The target is a ferredoxin from a Candidatus Woesearchaeota archaeon. Its site spans several strands and an adjoining loop, mixing hydrophobic and charged side chains.

Target sequence: MGKKYKIIYDKKGCIGGTICADVAPDFWKMEGDIATLTKPSAQKNEEYEELIIDEKDLQINIEAAEGCPVYVIKIIDLETGEQIVPKPR

Starting nanobody: EVQLVESGGGLVQPGGSLRLSCTTSTSLYSIDLMGWYRQAPGKQRELVASIDKDGFRAYADSMKGRFTISRDNARNTVFLEMNNLTTEDTAVYYCNAVEILIHEPNERYWGQGTQVTVSS

Predicted complex (target, then binder):
Amino acid sequence: MGKKYKIIYDKKGCIGGTICADVAPDFWKMEGDIATLTKPSAQKNEEYEELIIDEKDLQINIEAAEGCPVYVIKIIDLETGEQIVPKPR
Amino acid sequence: EVQLVESGGGLVQPGGSLRLSCTTSTSLYSIDLMGWYRQAPGKQRELVASIDKDGFRAYADSMKGRFTISRDNARNTVFLEMNNLTTEDTAVYYCNAVEILIHEPNERYWGQGTQVTVSS
């Protein structure tokens, strides 16, 4: 129920920060120097991870993403394809 | 660049049904989100429905239950089935494609539109 969003995380762009795991520990954890999504439904490969989240989880993941370098974490509105994070320029 | 061609519009009576088609110039597997929008005269373009590459569907609240979006990956075609149409559904319907790009803003592409007219 409600709107859905997609997190797209570029693992190769990760610089070892812990901000997303500190801000949103239910969604992010550190595996060595690299953050990874915690949810079992996340789709992962060597280059990136993806996760569909509900609207209730949007704000905390925005805050996590804003603590990271631009484009390491993208959040997309799955209704419209609008980029929520990073904000469109 | 992704090119989109809509078809299936036309004149229909209230209560009737139409099926719109949108054929893409590239594989649907490479397009992250397909959508249908509509624009009635004097109104802003509004989302009708969308479907992502994994089959997740979203509908505008007013369309839920009457419209169905689907995809045929083998034919690079996305469909909008519209049922129980009313005159308020009269609009030009546009197909939309979004490519999500890593490290870049997303790219968005539009078709030319197909007219749907619901009239007695």

Every structure and binding effect described here is computed, not measured. Numbering is sequential along each chain, without an antibody scheme. All swaps are in the binder and are made on the parent sequence, the best design so far.

## Step 1

Problem: Does the N106Y, R108Y variant gain or lose affinity?

Solution: It loses predicted affinity. In CDR3, Asn106 hydrogen-bonds to target Lys74 and the Gly81 backbone, and Arg108 to the target's Thr80 backbone. With two tyrosines, no reliable pose emerges.

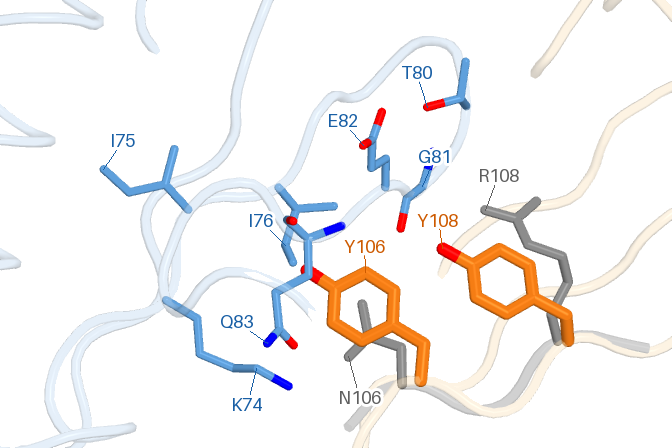
N106Y and R108Y overlaid on the parent pose near target Lys74, Thr80 and Gly81, with old side chains gray, new ones orange and target residues blue. These views use one predicted model apiece and draw its polar contacts as dashes; the text counts only contacts that most of the models share.

## Step 2

Problem: Would E104G make a stronger or weaker binder?

Solution: Stronger, by prediction, and the swap is kept. This CDR3 position bonds to target Lys74 through its backbone, which glycine preserves. Binder Ile102 gains packing against target Tyr48, perhaps because glycine lets the loop settle differently.

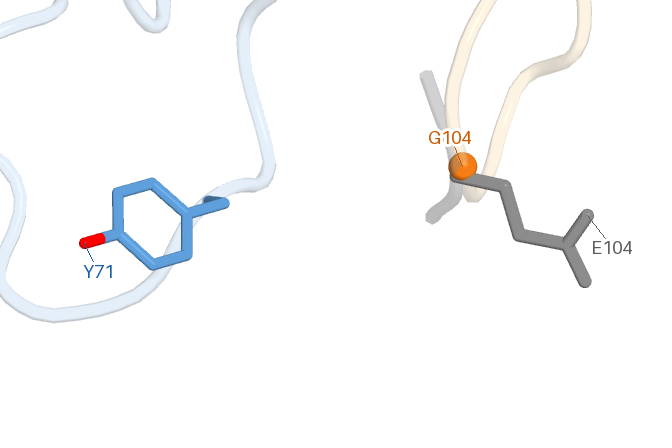
E104G with target Tyr71.

## Step 3

Problem: Is L33E with N106Q likely to strengthen binding?

Solution: No, predicted binding is far weaker, with no dependable pose. CDR1's Leu33 rests against target Leu78 and Thr80, where a charge is probably costly, though this pair alone cannot assign blame.

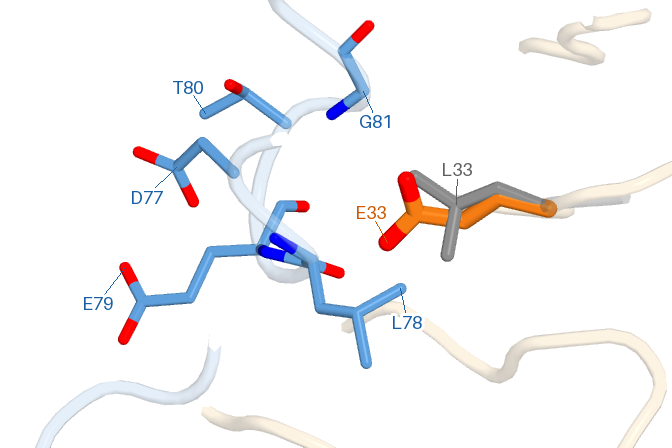
L33E overlaid on the parent pose near target Leu78 and Thr80.

## Step 4

Problem: Is N106Q alone at least as good as the parent sequence?

Solution: Yes, it is predicted to match it, but is not kept. Gln106 holds the target's Gly81 backbone and loses target Lys74, which binder Ile102's backbone picks up. This implicates L33E in step 3.

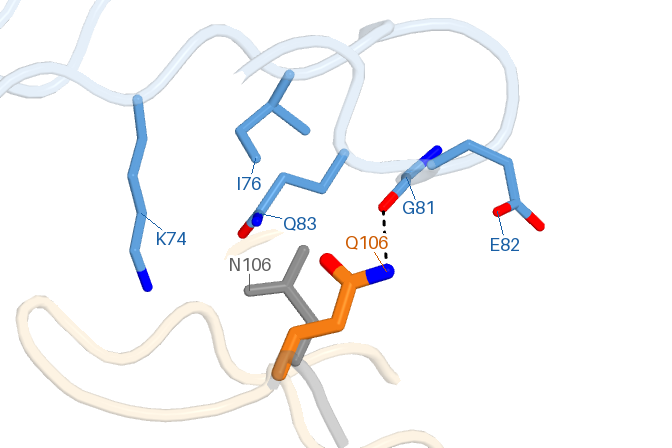
N106Q with target Lys74 and Gly81.

## Step 5

Problem: Explain whether L33V with K53F gains or loses affinity.

Solution: It loses computed affinity, and its placement is uncertain. Valine may fall short of target Leu78, while phenylalanine replaces a CDR2 lysine that skims the target's charged Lys6 and Glu50. Either could hurt.

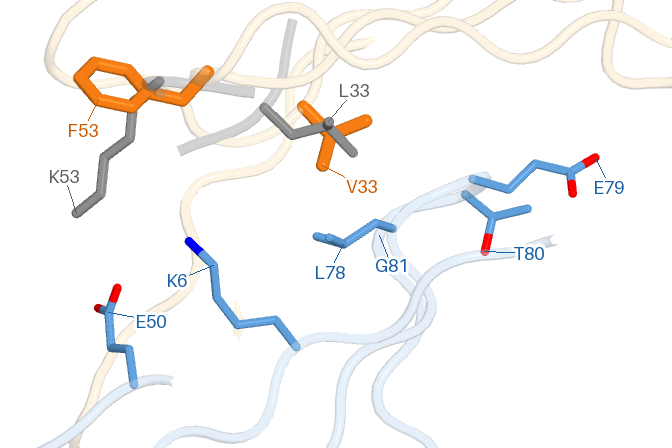
L33V and K53F with target Lys6, Glu50 and Leu78.

## Step 6

Problem: With K53S and N106W, would you call the binder stronger or weaker?

Solution: Far weaker in the model, with no convincing pose. Binder Lys53 makes little contact, so suspicion falls on bulky tryptophan disrupting Asn106's hydrogen bonds, though neither swap is isolated.

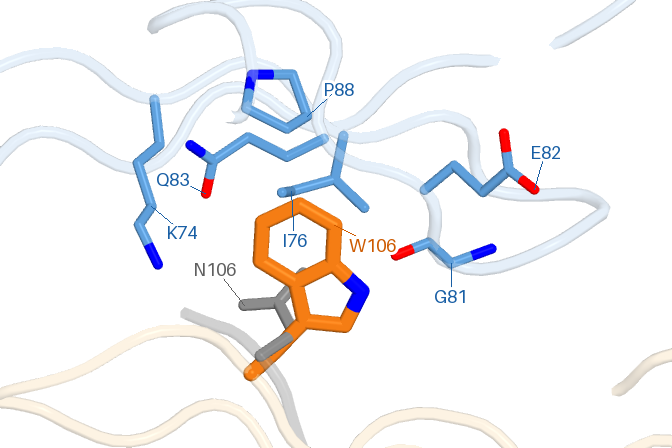
N106W overlaid on the parent pose near target Lys74 and Gln83.

## Step 7

Problem: Are D52G and A58L likely to strengthen binding?

Solution: No, they are expected to weaken it greatly, and the pose is unresolved. In CDR2, glycine removes Asp52's salt bridge to target Lys6, and leucine may crowd the spot where Ala58 meets target Glu79.

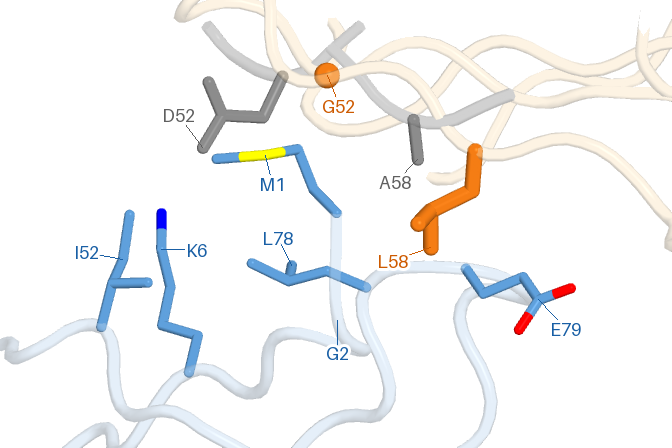
D52G and A58L with target Lys6 and Glu79.

## Step 8

Problem: I need a binder no worse than the parent sequence. Does R108W qualify?

Solution: No, its prediction falls far short, with no trustworthy pose. A rigid indole probably cannot reproduce the flexible arginine's hydrogen bond to the target's Thr80 backbone.

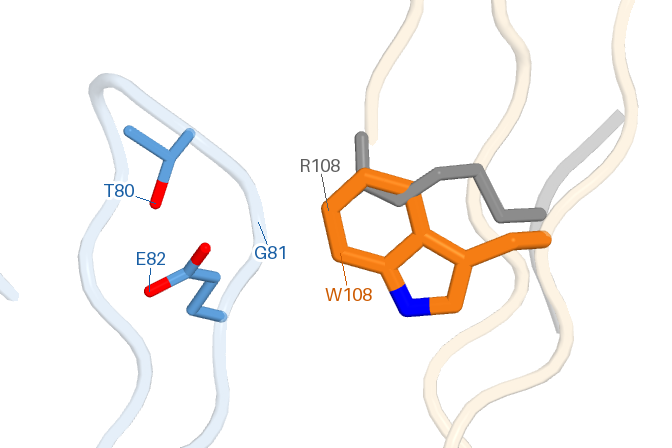
R108W with target Thr80, Gly81 and Glu82.

## Step 9

Problem: Does L33E with S50L gain or lose affinity?

Solution: It loses much of its predicted affinity and cannot be placed reliably. Glutamate again replaces the leucine against target Leu78, and Leu50 lacks the hydroxyl that binder Ser50 offers the target's Glu79 backbone.

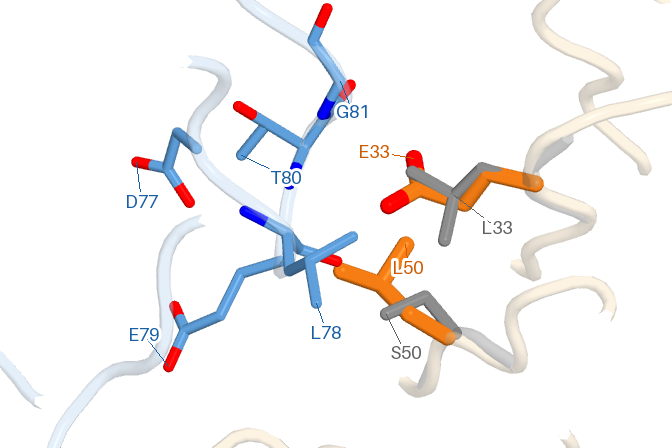
L33E and S50L overlaid on the parent pose near target Leu78 and Glu79.

## Step 10

Problem: Would D54E with L101A give a stronger or weaker binder?

Solution: Stronger, as modelled, and both are kept. Binder Asp54 sits near target Glu50, whereas Glu54 has no persistent contact, possibly easing repulsion. Ala101 retains the backbone bond to target Lys74, and binder Asn106 trades target Gly81 for Gln83. The swaps' contributions cannot be separated.

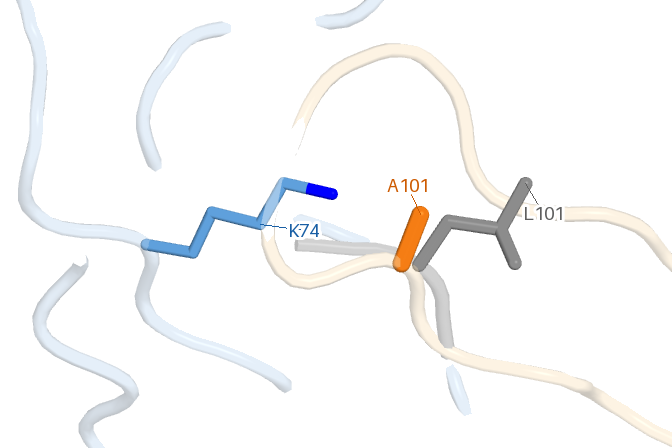
L101A with target Lys74.

## Step 11

Problem: Is I100L with G104L likely to strengthen binding?

Solution: No, predicted binding weakens. Leu100 still lies against target Ile8 and Ile76, Leu104 keeps the backbone bond to target Lys74, and binder Arg108 gains a salt bridge to target Glu82. These contacts do not explain the loss.

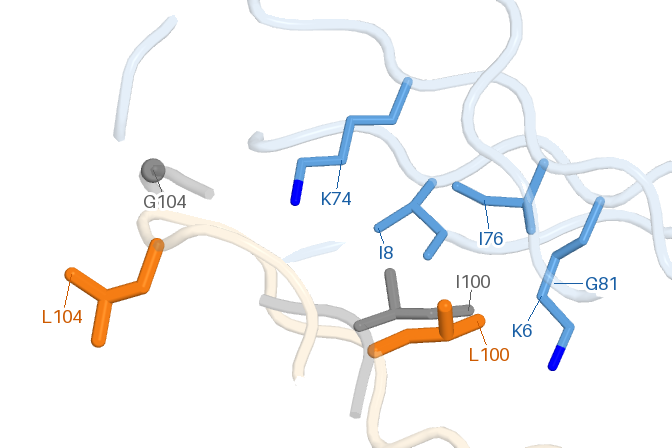
I100L and G104L with target Ile8, Lys74 and Ile76.

## Step 12

Problem: Does E54Q clear the bar set by the parent sequence?

Solution: Yes, it ties in the prediction, and the parent stays. Gln54 adds a hydrogen bond to target Lys6, and binder Arg108 pairs with target Glu82, without evident benefit.

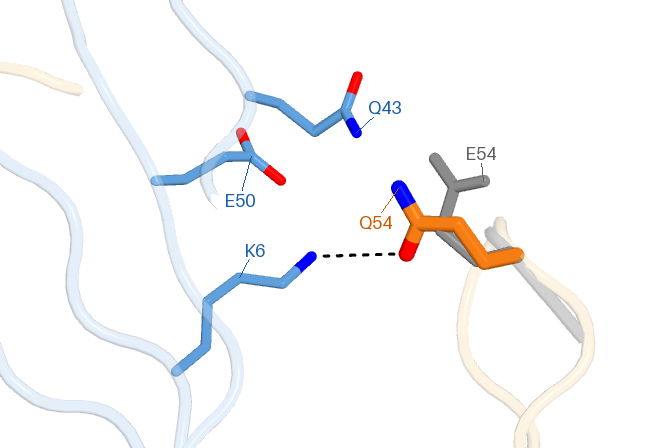
E54Q with target Lys6 and Glu50.

## Step 13

Problem: Explain whether E54D with A58L gains or loses affinity.

Solution: Computed affinity drops sharply. Asp54 again approaches the like charge of target Glu50. Leu58 reaches target Leu78 as well as Glu79, but binder Ser50 loses its hydrogen bond and Leu33 leaves target Thr80. The extra bulk may displace these neighbours.

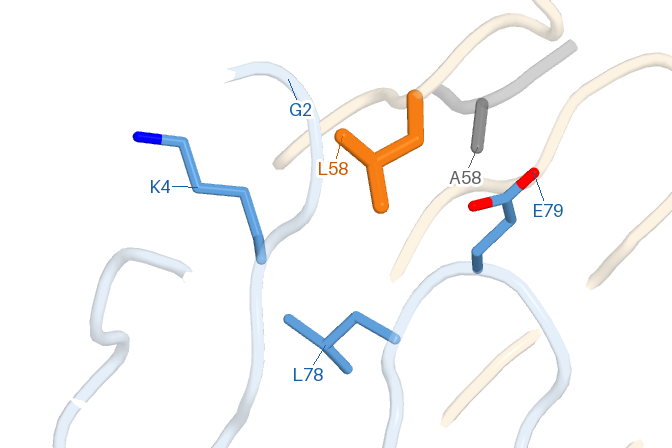
A58L with target Leu78 and Glu79.

## Step 14

Problem: With L33V and I102T, is the binder stronger or weaker?

Solution: Weaker, by prediction. Val33 only grazes the target loop that leucine packs against, and Thr102 keeps target Tyr48 but loses Asp10. Binder Val98 gains contact with target Gly81, apparently too little to offset two shortened side chains.

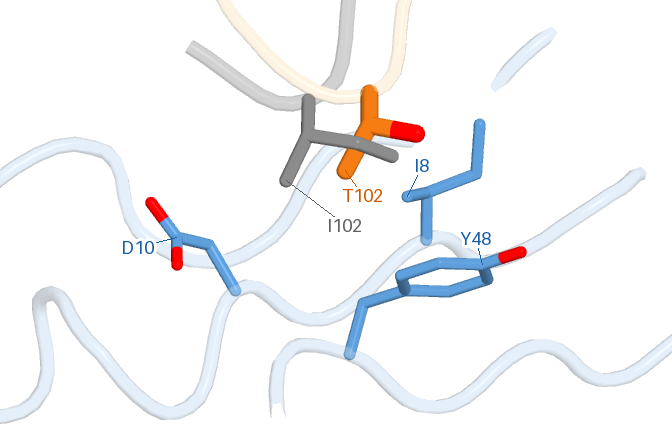
I102T with target Asp10 and Tyr48.

## Step 15

Problem: Are L33Y and A101I likely to strengthen binding?

Solution: No, modelled binding is far weaker, with no credible pose. Binder position 101 bonds through its backbone as either leucine or alanine, so tyrosine crowding target Leu78 and Thr80 is the likelier, unproven, cause.

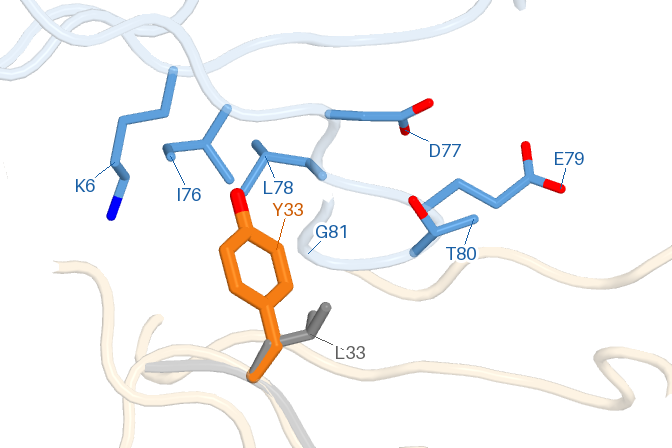
L33Y overlaid on the parent pose near target Leu78 and Thr80.

## Step 16

Problem: Does D52A with A58S at least equal the parent sequence?

Solution: Yes, it is predicted to far surpass it, and both are kept. By now Asp52 only brushes target Leu78, and Ala52 makes no lasting contact. Ser58 meets target Glu79 as alanine does. Binder Asp32 and Glu54 gain salt bridges to target Lys6, although binder Lys53 also nears that positive charge. The pair may let CDR1 and CDR2 regroup around it.

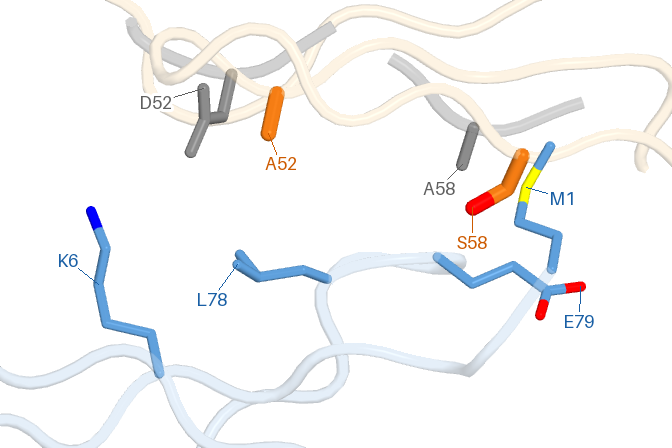
D52A and A58S with target Lys6, Leu78 and Glu79.

## Step 17

Problem: Does V98L gain or lose affinity?

Solution: Neither; predicted affinity is conserved, and the parent stays. Leucine sits against target Gly81 as valine does, while binder Leu33 loses contact with target Thr80.

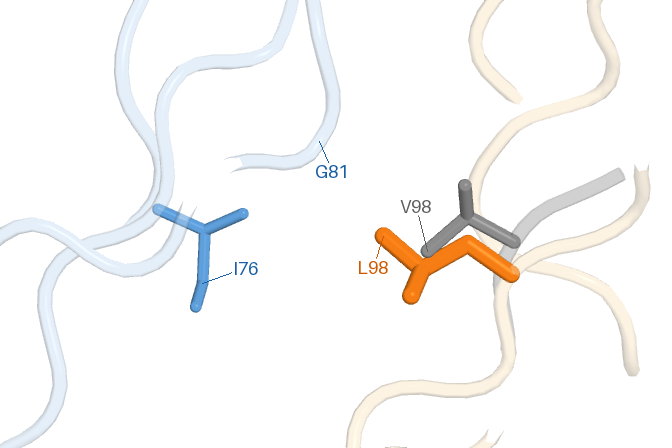
V98L with target Ile76 and Gly81.

## What the target wants

The best design comes from step 16, carries D52A, D54E, A58S, L101A and E104G, and is predicted to bind far better than the start.

Final sequence: EVQLVESGGGLVQPGGSLRLSCTTSTSLYSIDLMGWYRQAPGKQRELVASIAKEGFRSYADSMKGRFTISRDNARNTVFLEMNNLTTEDTAVYYCNAVEIAIHGPNERYWGQGTQVTVSS

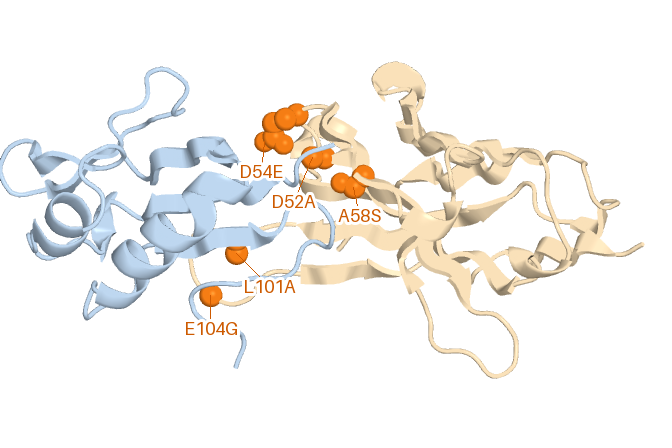
The final complex, with the target pale blue, the binder pale orange and changed side chains as orange spheres.

Around the target's Leu78 to Gln83 loop, the predictions favor a binder with leucine at 33 for packing, small residues such as serine at 50 and 58, an amide at 106 and arginine at 108. Valine and leucine both serve at 98.

Over the strands, they favor binder Ile100 on target Ile8 and Ile76, and binder Ile102 on target Asp10 and Tyr48. Binder Phe56 and His103 also make contacts but are untested. Binder positions 101 and 104 hold target Lys74 through their backbones, so alanine and glycine suffice. Acids at binder positions 32 and 54 pair with target Lys6, alongside alanine at 52.

The predictions disfavor glutamate at binder position 33 and tryptophan at 108. On the less certain evidence of paired swaps, they also disfavor valine or tyrosine at 33, leucine at 50 or 58, and aromatics at 106.